# Mutating a nanobody against a Burkholderiales integrase

Target, an integrase from Burkholderiales (possibly a single domain): MPPHQPARTYNSAFNTGFREWLRKVTSTTDDATKLACEQLRLEQVKKLIGDLLGAHVSDMSARDLRVYLRIVLASQIDSIREVRFECFDLMCRKISEPVAVRQLQTLDTLIA

Starting nanobody binder, numbered sequentially rather than by an antibody scheme: EVQLVESGGGLVQPGGSLRLSCAASGSISSTGFMAWYRQAPGKGRELVAGILLPGGTFYADSVKGRFTISRDNAKNTLYLQMNSLRPEDTAVYYCAFISRELVLNDGPPYWGQGTLVTVSS

The predicted pose of the binder on its target:
Amino acid sequence: MPPHQPARTYNSAFNTGFREWLRKVTSTTDDATKLACEQLRLEQVKKLIGDLLGAHVSDMSARDLRVYLRIVLASQIDSIREVRFECFDLMCRKISEPVAVRQLQTLDTLIA
Amino acid sequence: EVQLVESGGGLVQPGGSLRLSCAASGSISSTGFMAWYRQAPGKGRELVAGILLPGGTFYADSVKGRFTISRDNAKNTLYLQMNSLRPEDTAVYYCAFISRELVLNDGPPYWGQGTLVTVSS
């Protein structure tokens, strides 16, 4: 008879939240792990912004294009933080304010 | 320092094709944005097609399906294949490049001198 394992309830949460658990484990360790976590967040930001604004690149002003390029070409999250407001404003103008407000919450989570 | 030289423009009939080339001299960074712009008489410059380095491509709605931007694997030449040309495609076509570093430092993009494309019967 196997002893019942209180960790079985944690194993079930592990199965449903595996990606979240993995993200938390990588964020609490050494410098290489912190760098890998930053790169994953960076790729998620680039995908978000590319999906939202990529179709609008051809009708962006030069200023708006620089905001877009600063994000999708970024090598560090800090570069994106510096244009957070401009990115929000661009989403408002190219998509809509309701979508931009919702997506800013996602962006803020990724660049925090 | 980067210099950009466009070639391949000329006179072509409607429905014809042209291939523009942009030879880049000097050091092109591995990250940036290269693009073709055009300027018709009396109008401002407009983005025709662009390519992220690395990344995807972008097209103006007016040229989508007809024009194809591409880059040599050696990374020193940008192309624009223009098919099904129309009189409204008549313009001076410019190659542009901006590196990630120039974007971050608010520096100007590099521009070529342009190549004229005339689409006329």

All structures and outcomes here were computed, and none was tested experimentally.

## Contacts across the CDRs

The bottom line on Phe58→Gln + Leu102→Phe was much poorer predicted binding than the starting baseline. Binder Phe58 had rested against target Gly54, Val57 and Tyr68, while binder Leu102 only grazed target Arg66. The candidate could not be placed reliably. Polar glutamine may have covered the Phe58 patch poorly, but neither mutation was tested alone.

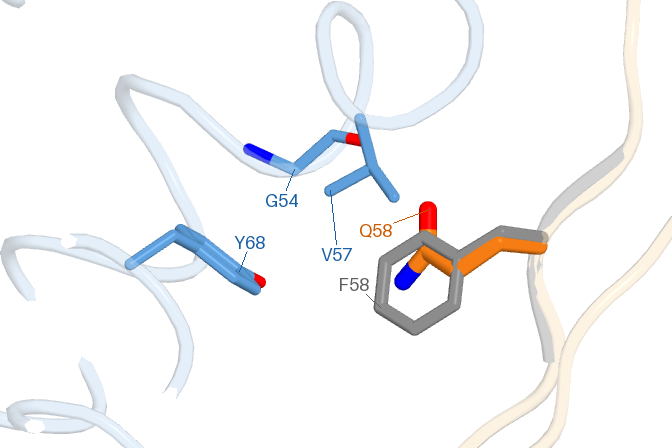
Phe58→Gln overlaid on the earlier pose, with the old side chain gray, the new one orange, and target Gly54, Val57 and Tyr68 blue. Only one of the repeated predictions is pictured each time, with dashes for its possible hydrogen bonds; only those that persist from model to model count as bonds in the text.

With Val103→Pro + Gly107→Glu, the binder was expected to bind far less avidly. In CDR3, Val103 had packed against target Leu69 and Arg70, and the binder's Gly107 backbone had hydrogen-bonded to target Arg66. No dependable complex emerged, possibly because proline constrained the loop.

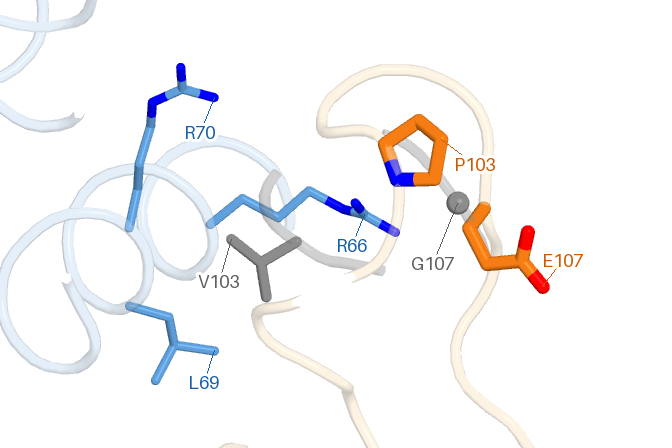
Val103→Pro + Gly107→Glu overlaid on the earlier pose, with target Arg66, Leu69 and Arg70.

Once Phe33→Tyr + Arg100→Lys was introduced, the modelled interaction weakened sharply. Binder Phe33 had met target Leu69, and binder Arg100 had lain against target Leu73. Although both mutations were conservative, the binding geometry became uncertain. An added hydroxyl beside a nonpolar leucine was one possible cost.

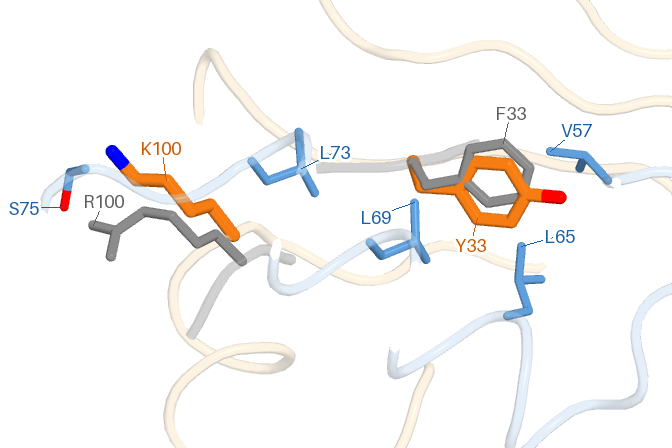
Phe33→Tyr + Arg100→Lys with target Val57, Leu65, Leu69, Leu73 and Ser75.

The verdict on Tyr59→His + Pro109→Arg was greatly reduced predicted binding. Binder Tyr59 and Pro109 had only brushed target Ser58 and Arg66, respectively. Such marginal contacts did not explain why the candidate lacked a convincing placement.

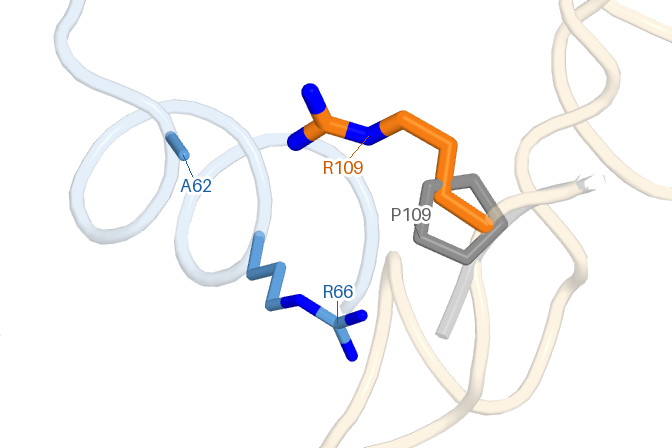
Pro109→Arg overlaid on the earlier pose, with target Ala62 and Arg66.

As a variant of the baseline, Gly107→Thr was a stronger predicted binder. Position 107 kept its backbone hydrogen bond to target Arg66, and the binder's Leu102 backbone now bonded there too. Binder Phe33 gained packing against target Leu65, while binder Leu52 lost target Leu73. Threonine is less flexible than glycine and may have steadied CDR3. This candidate became the baseline.

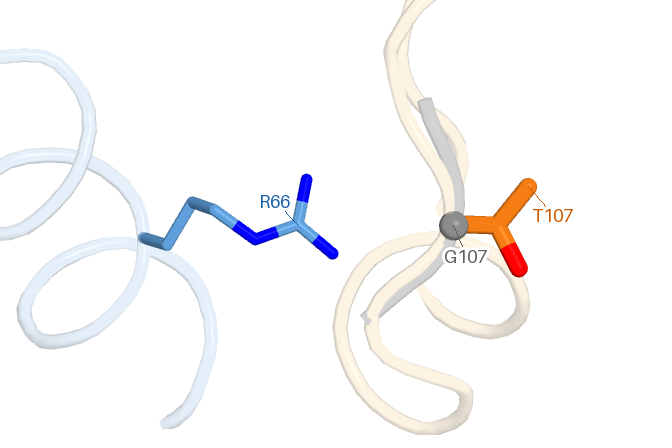
Gly107→Thr with target Arg66.

## Around target Val57, Leu69 and Leu73

Leu52→Ile + Phe58→Tyr came out as likely much looser than the baseline in the modelling. In CDR2, Leu52 had contacted target Val72, and binder Phe58 had covered target Gly54 and Val57. Isoleucine branches nearer the backbone and may have fitted badly, but there was no trustworthy complex to confirm this.

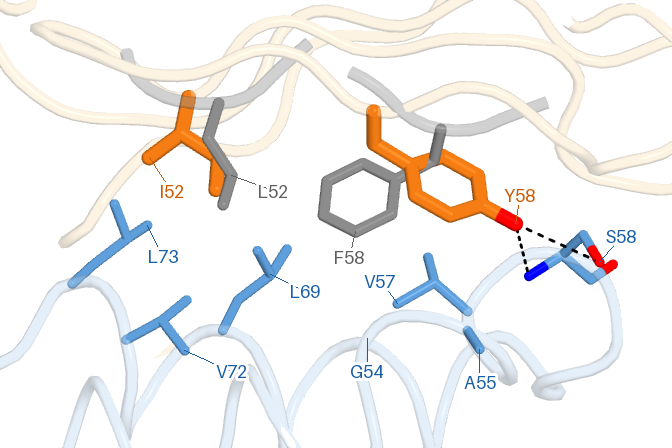
Leu52→Ile + Phe58→Tyr with target Gly54, Val57, Val72 and Leu73.

For Leu52→Ala + Ile98→Asp, the bottom line was far poorer computed binding. Binder Leu52 had leaned on target Val72, while binder Ile98 had skimmed target Arg66 and Leu69. No clear binding mode remained. Alanine may have left a gap, and aspartate may have placed charge in nonpolar surroundings.

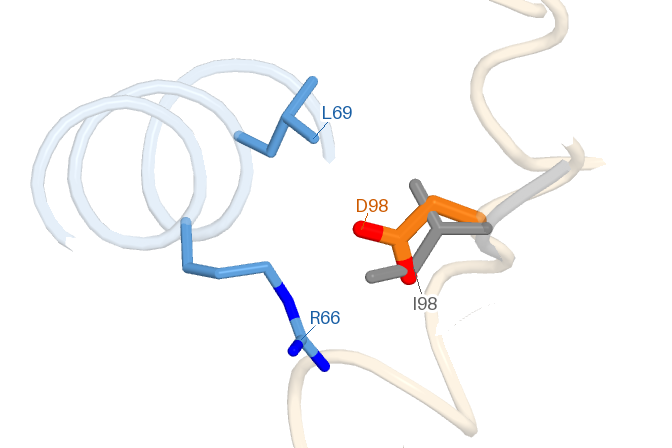
Ile98→Asp with target Arg66 and Leu69.

With Gly32→Lys + Phe33→Leu, the binder was predicted to hold the target much less avidly. In CDR1, Gly32 had scarcely reached target Leu73, and binder Phe33 had covered target Leu65 and Leu69. The candidate's position was unresolved; crowding by lysine and loss of the broad aromatic ring were both plausible causes.

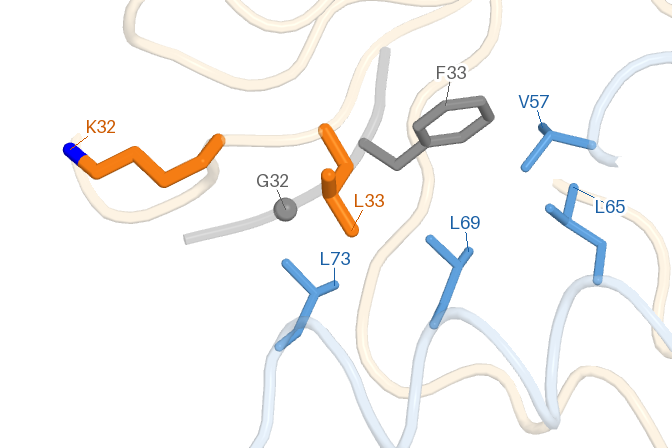
Gly32→Lys + Phe33→Leu overlaid on the earlier pose, with target Val57, Leu65, Leu69 and Leu73.

Once Arg100→Tyr + Val103→Trp was in place, the predicted interaction weakened greatly. Binder Arg100 had packed against target Leu73 and Ala74 and hydrogen-bonded to Ser75. Binder Val103 had contacted target Leu69 and Arg70, with its backbone bonded to Arg66. The bulky rings may not have fitted, and no reliable arrangement was found.

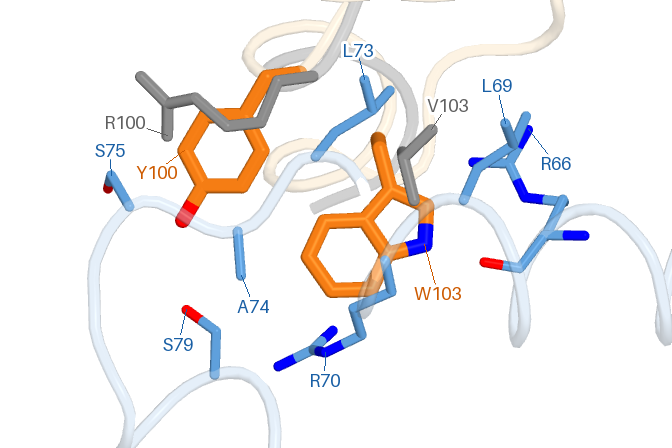
Arg100→Tyr + Val103→Trp overlaid on the earlier pose, with target Arg66, Leu69, Arg70, Leu73 and Ser75.

## The interface edges and target Arg66

The verdict on Gly56→Arg was reduced binding in the prediction. Binder Gly56 had made no consistent contact, whereas arginine hydrogen-bonded to the backbone of target Gly50, and binder Leu52 regained target Leu73. These gains did not explain the decline: added contacts were no guarantee of a better design.

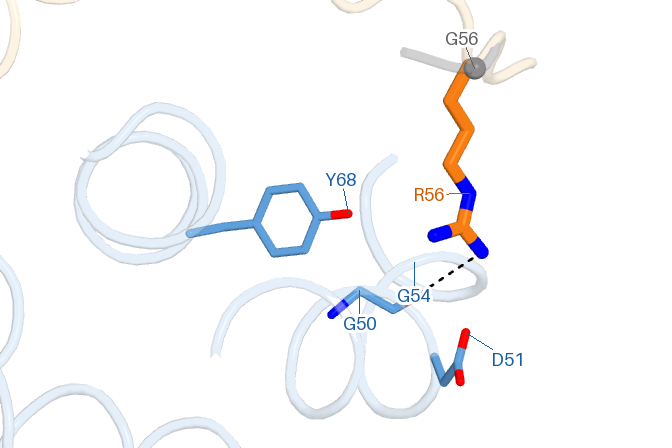
Gly56→Arg with target Gly50, Asp51, Gly54 and Tyr68.

As a variant of the baseline, Gly32→Ile was a far weaker modelled binder. Binder Gly32 had only grazed target Leu73, yet replacing it was enough to leave the placement uncertain. The position may have lacked room for a large side chain, or required a backbone shape that glycine adopts easily.

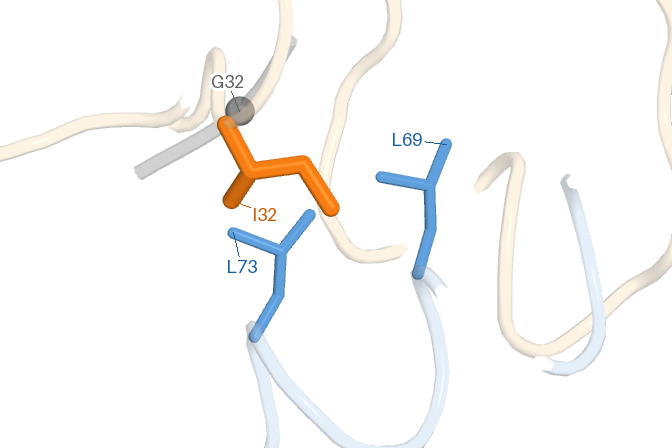
Gly32→Ile overlaid on the earlier pose, with target Leu69 and Leu73.

Asp106→Asn was computed as likely looser than the baseline. The salt bridge from binder Asp106 to target Arg66 became a hydrogen bond, and binder Phe33 lost target Leu65. Because asparagine is similar in size but neutral, the negative charge probably mattered.

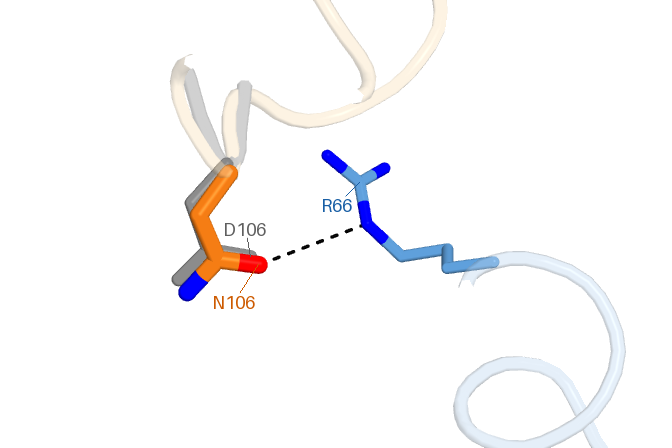
Asp106→Asn with target Arg66.

## CDR3 and CDR2 along the target helices

The bottom line on Leu102→Gln + Leu104→Phe was improved predicted binding. Binder position 102 kept its backbone hydrogen bond to target Arg66. Binder Leu104 had reached only target Arg70, but phenylalanine also covered Leu73, Ala74 and Ser79. Target Leu73 gained packing from binder Leu52 and a hydrogen bond to its backbone from binder Arg100, while losing binder Thr31. The ring's broader coverage was a plausible contributor, although the mutations were not separated. Both entered the baseline.

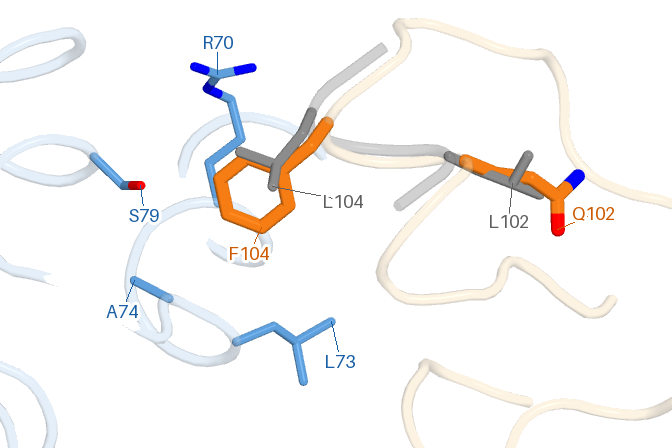
Leu102→Gln + Leu104→Phe with target Arg70, Leu73, Ala74 and Ser79.

With Leu52→Ile + Phe58→Trp, much less avid binding was expected. Binder Leu52 had sat against target Val72 and Leu73, and binder Phe58 against target Gly54, Val57 and Tyr68. As with the earlier Ile52 candidate, no credible complex emerged. That cast suspicion on isoleucine, though tryptophan's bulk could also have interfered.

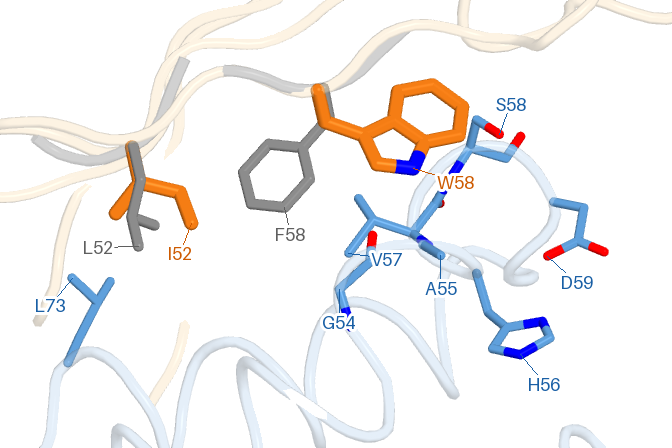
Leu52→Ile + Phe58→Trp overlaid on the earlier pose, with target Gly54, Val57, Ser58 and Leu73.

Once Gly56→Arg + Phe58→Tyr was introduced, the modelled interaction strengthened. Where glycine had lacked a steady partner, binder Arg56 packed against target Gly50, hydrogen-bonded to its backbone and formed a salt bridge with Asp51. Binder Tyr58 retained the ring contacts with target Gly54, Val57 and Tyr68 and added a hydrogen bond to Tyr68. Binder Phe33 lost target Leu65, and binder Arg100 lost its bond to target Leu73.

Each mutation had appeared in an earlier losing candidate, arginine alone and tyrosine alongside Ile52. Tyrosine may have positioned CDR2 so that arginine could reach the aspartate, although CDR3 had also changed in the meantime. Both were carried forward.

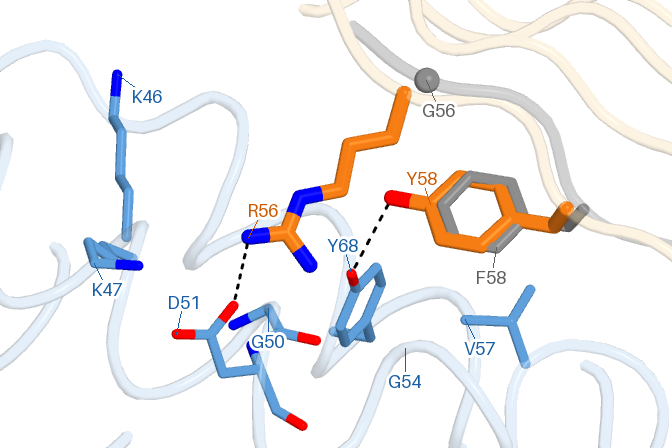
Gly56→Arg + Phe58→Tyr with target Gly50, Asp51, Gly54, Val57 and Tyr68.

The verdict on Tyr58→Phe + Phe104→Leu was reduced computed binding. Binder position 58 lost its hydrogen bond to target Tyr68, and position 104 retained only target Arg70. Binder Arg56 lost its salt bridge and its packing against target Gly50, consistent with support from tyrosine, and binder Val103 lost its backbone bond to target Arg66. New packing by binder Thr31, Leu47 and Arg100 apparently did not compensate. The cost could not be divided between the reversions.

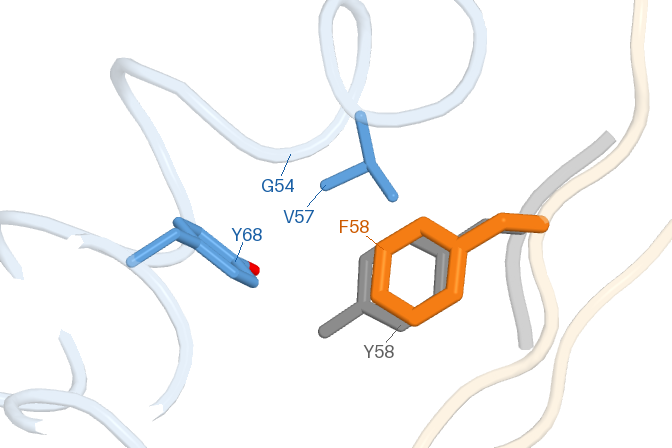
Tyr58→Phe with target Gly54, Val57 and Tyr68.

## CDR1 beside target Leu69 and Leu73

Gly32→Tyr + Phe33→Leu was predicted to be much looser than the baseline. Binder Gly32 had lightly touched target Leu73, and binder Phe33 had rested on target Leu69. The candidate had no well-defined placement, again suggesting that bulk at position 32 was costly, though losing the neighbouring ring could have contributed.

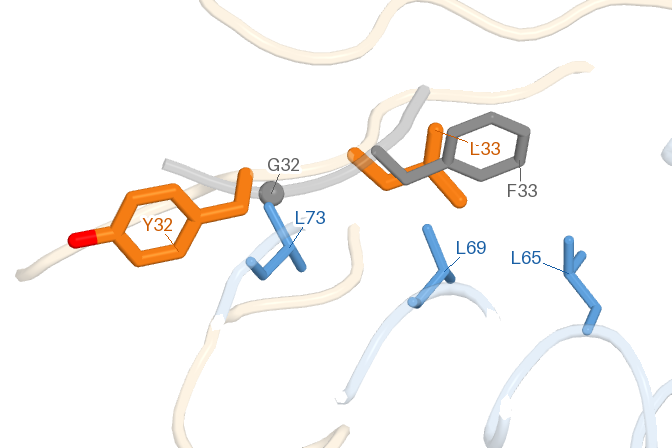
Gly32→Tyr + Phe33→Leu with target Leu65, Leu69 and Leu73.

The bottom line on Gly32→Ile + Thr107→Met was far poorer predicted binding. Binder Gly32 had brushed target Leu73, and the binder's Thr107 backbone had bonded to target Arg66; the new contacts could not be determined. Ile32 had already been very damaging alone, so methionine's effect remained unknown.

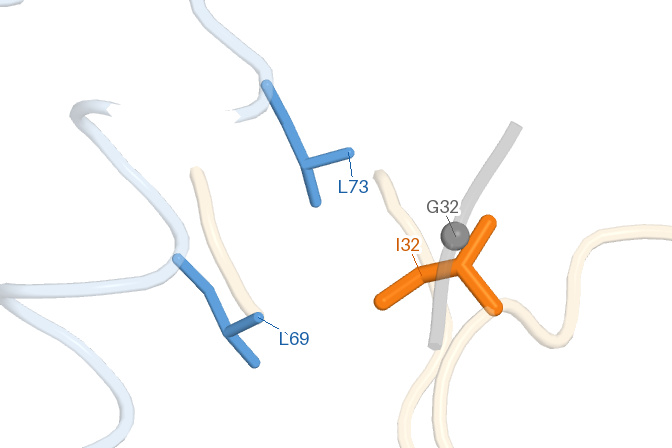
Gly32→Ile with target Leu69 and Leu73.

## The whole interface

The best design carried Gly56→Arg + Phe58→Tyr + Leu102→Gln + Leu104→Phe + Gly107→Thr. It was predicted to bind far better than the start, with a confidently modelled interface.

Final sequence: EVQLVESGGGLVQPGGSLRLSCAASGSISSTGFMAWYRQAPGKGRELVAGILLPGRTYYADSVKGRFTISRDNAKNTLYLQMNSLRPEDTAVYYCAFISREQVFNDTPPYWGQGTLVTVSS

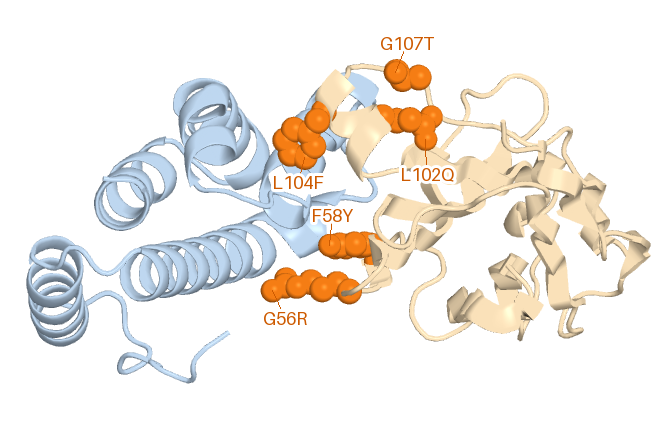
The final complex, with the target pale blue, the binder pale orange, and side chains differing from the start as orange spheres.

The predictions favored a binder that covered the target's nonpolar Leu69, Val72 and Leu73 patch, using binder Phe33, Leu52, Val103, the long Arg100 side chain and an aromatic ring at 104. Target Arg66 was best served by a negative charge at binder position 106 and backbone hydrogen bonds from 102, 103 and 107, with threonine preferred to glycine at 107. In CDR2, the favored pairing was a hydroxyl-bearing ring at 58 against target Tyr68 and a positive arginine at 56 facing target Asp51. Binder framework Leu47 added packing against target Ser58.

The predictions argued against bulk at binder position 32, neutralizing Asp106, and adding Arg56 without Tyr58. Replacing binder Phe33, Leu52, Arg100 or Val103 also looked risky, although that evidence came entirely from paired mutations.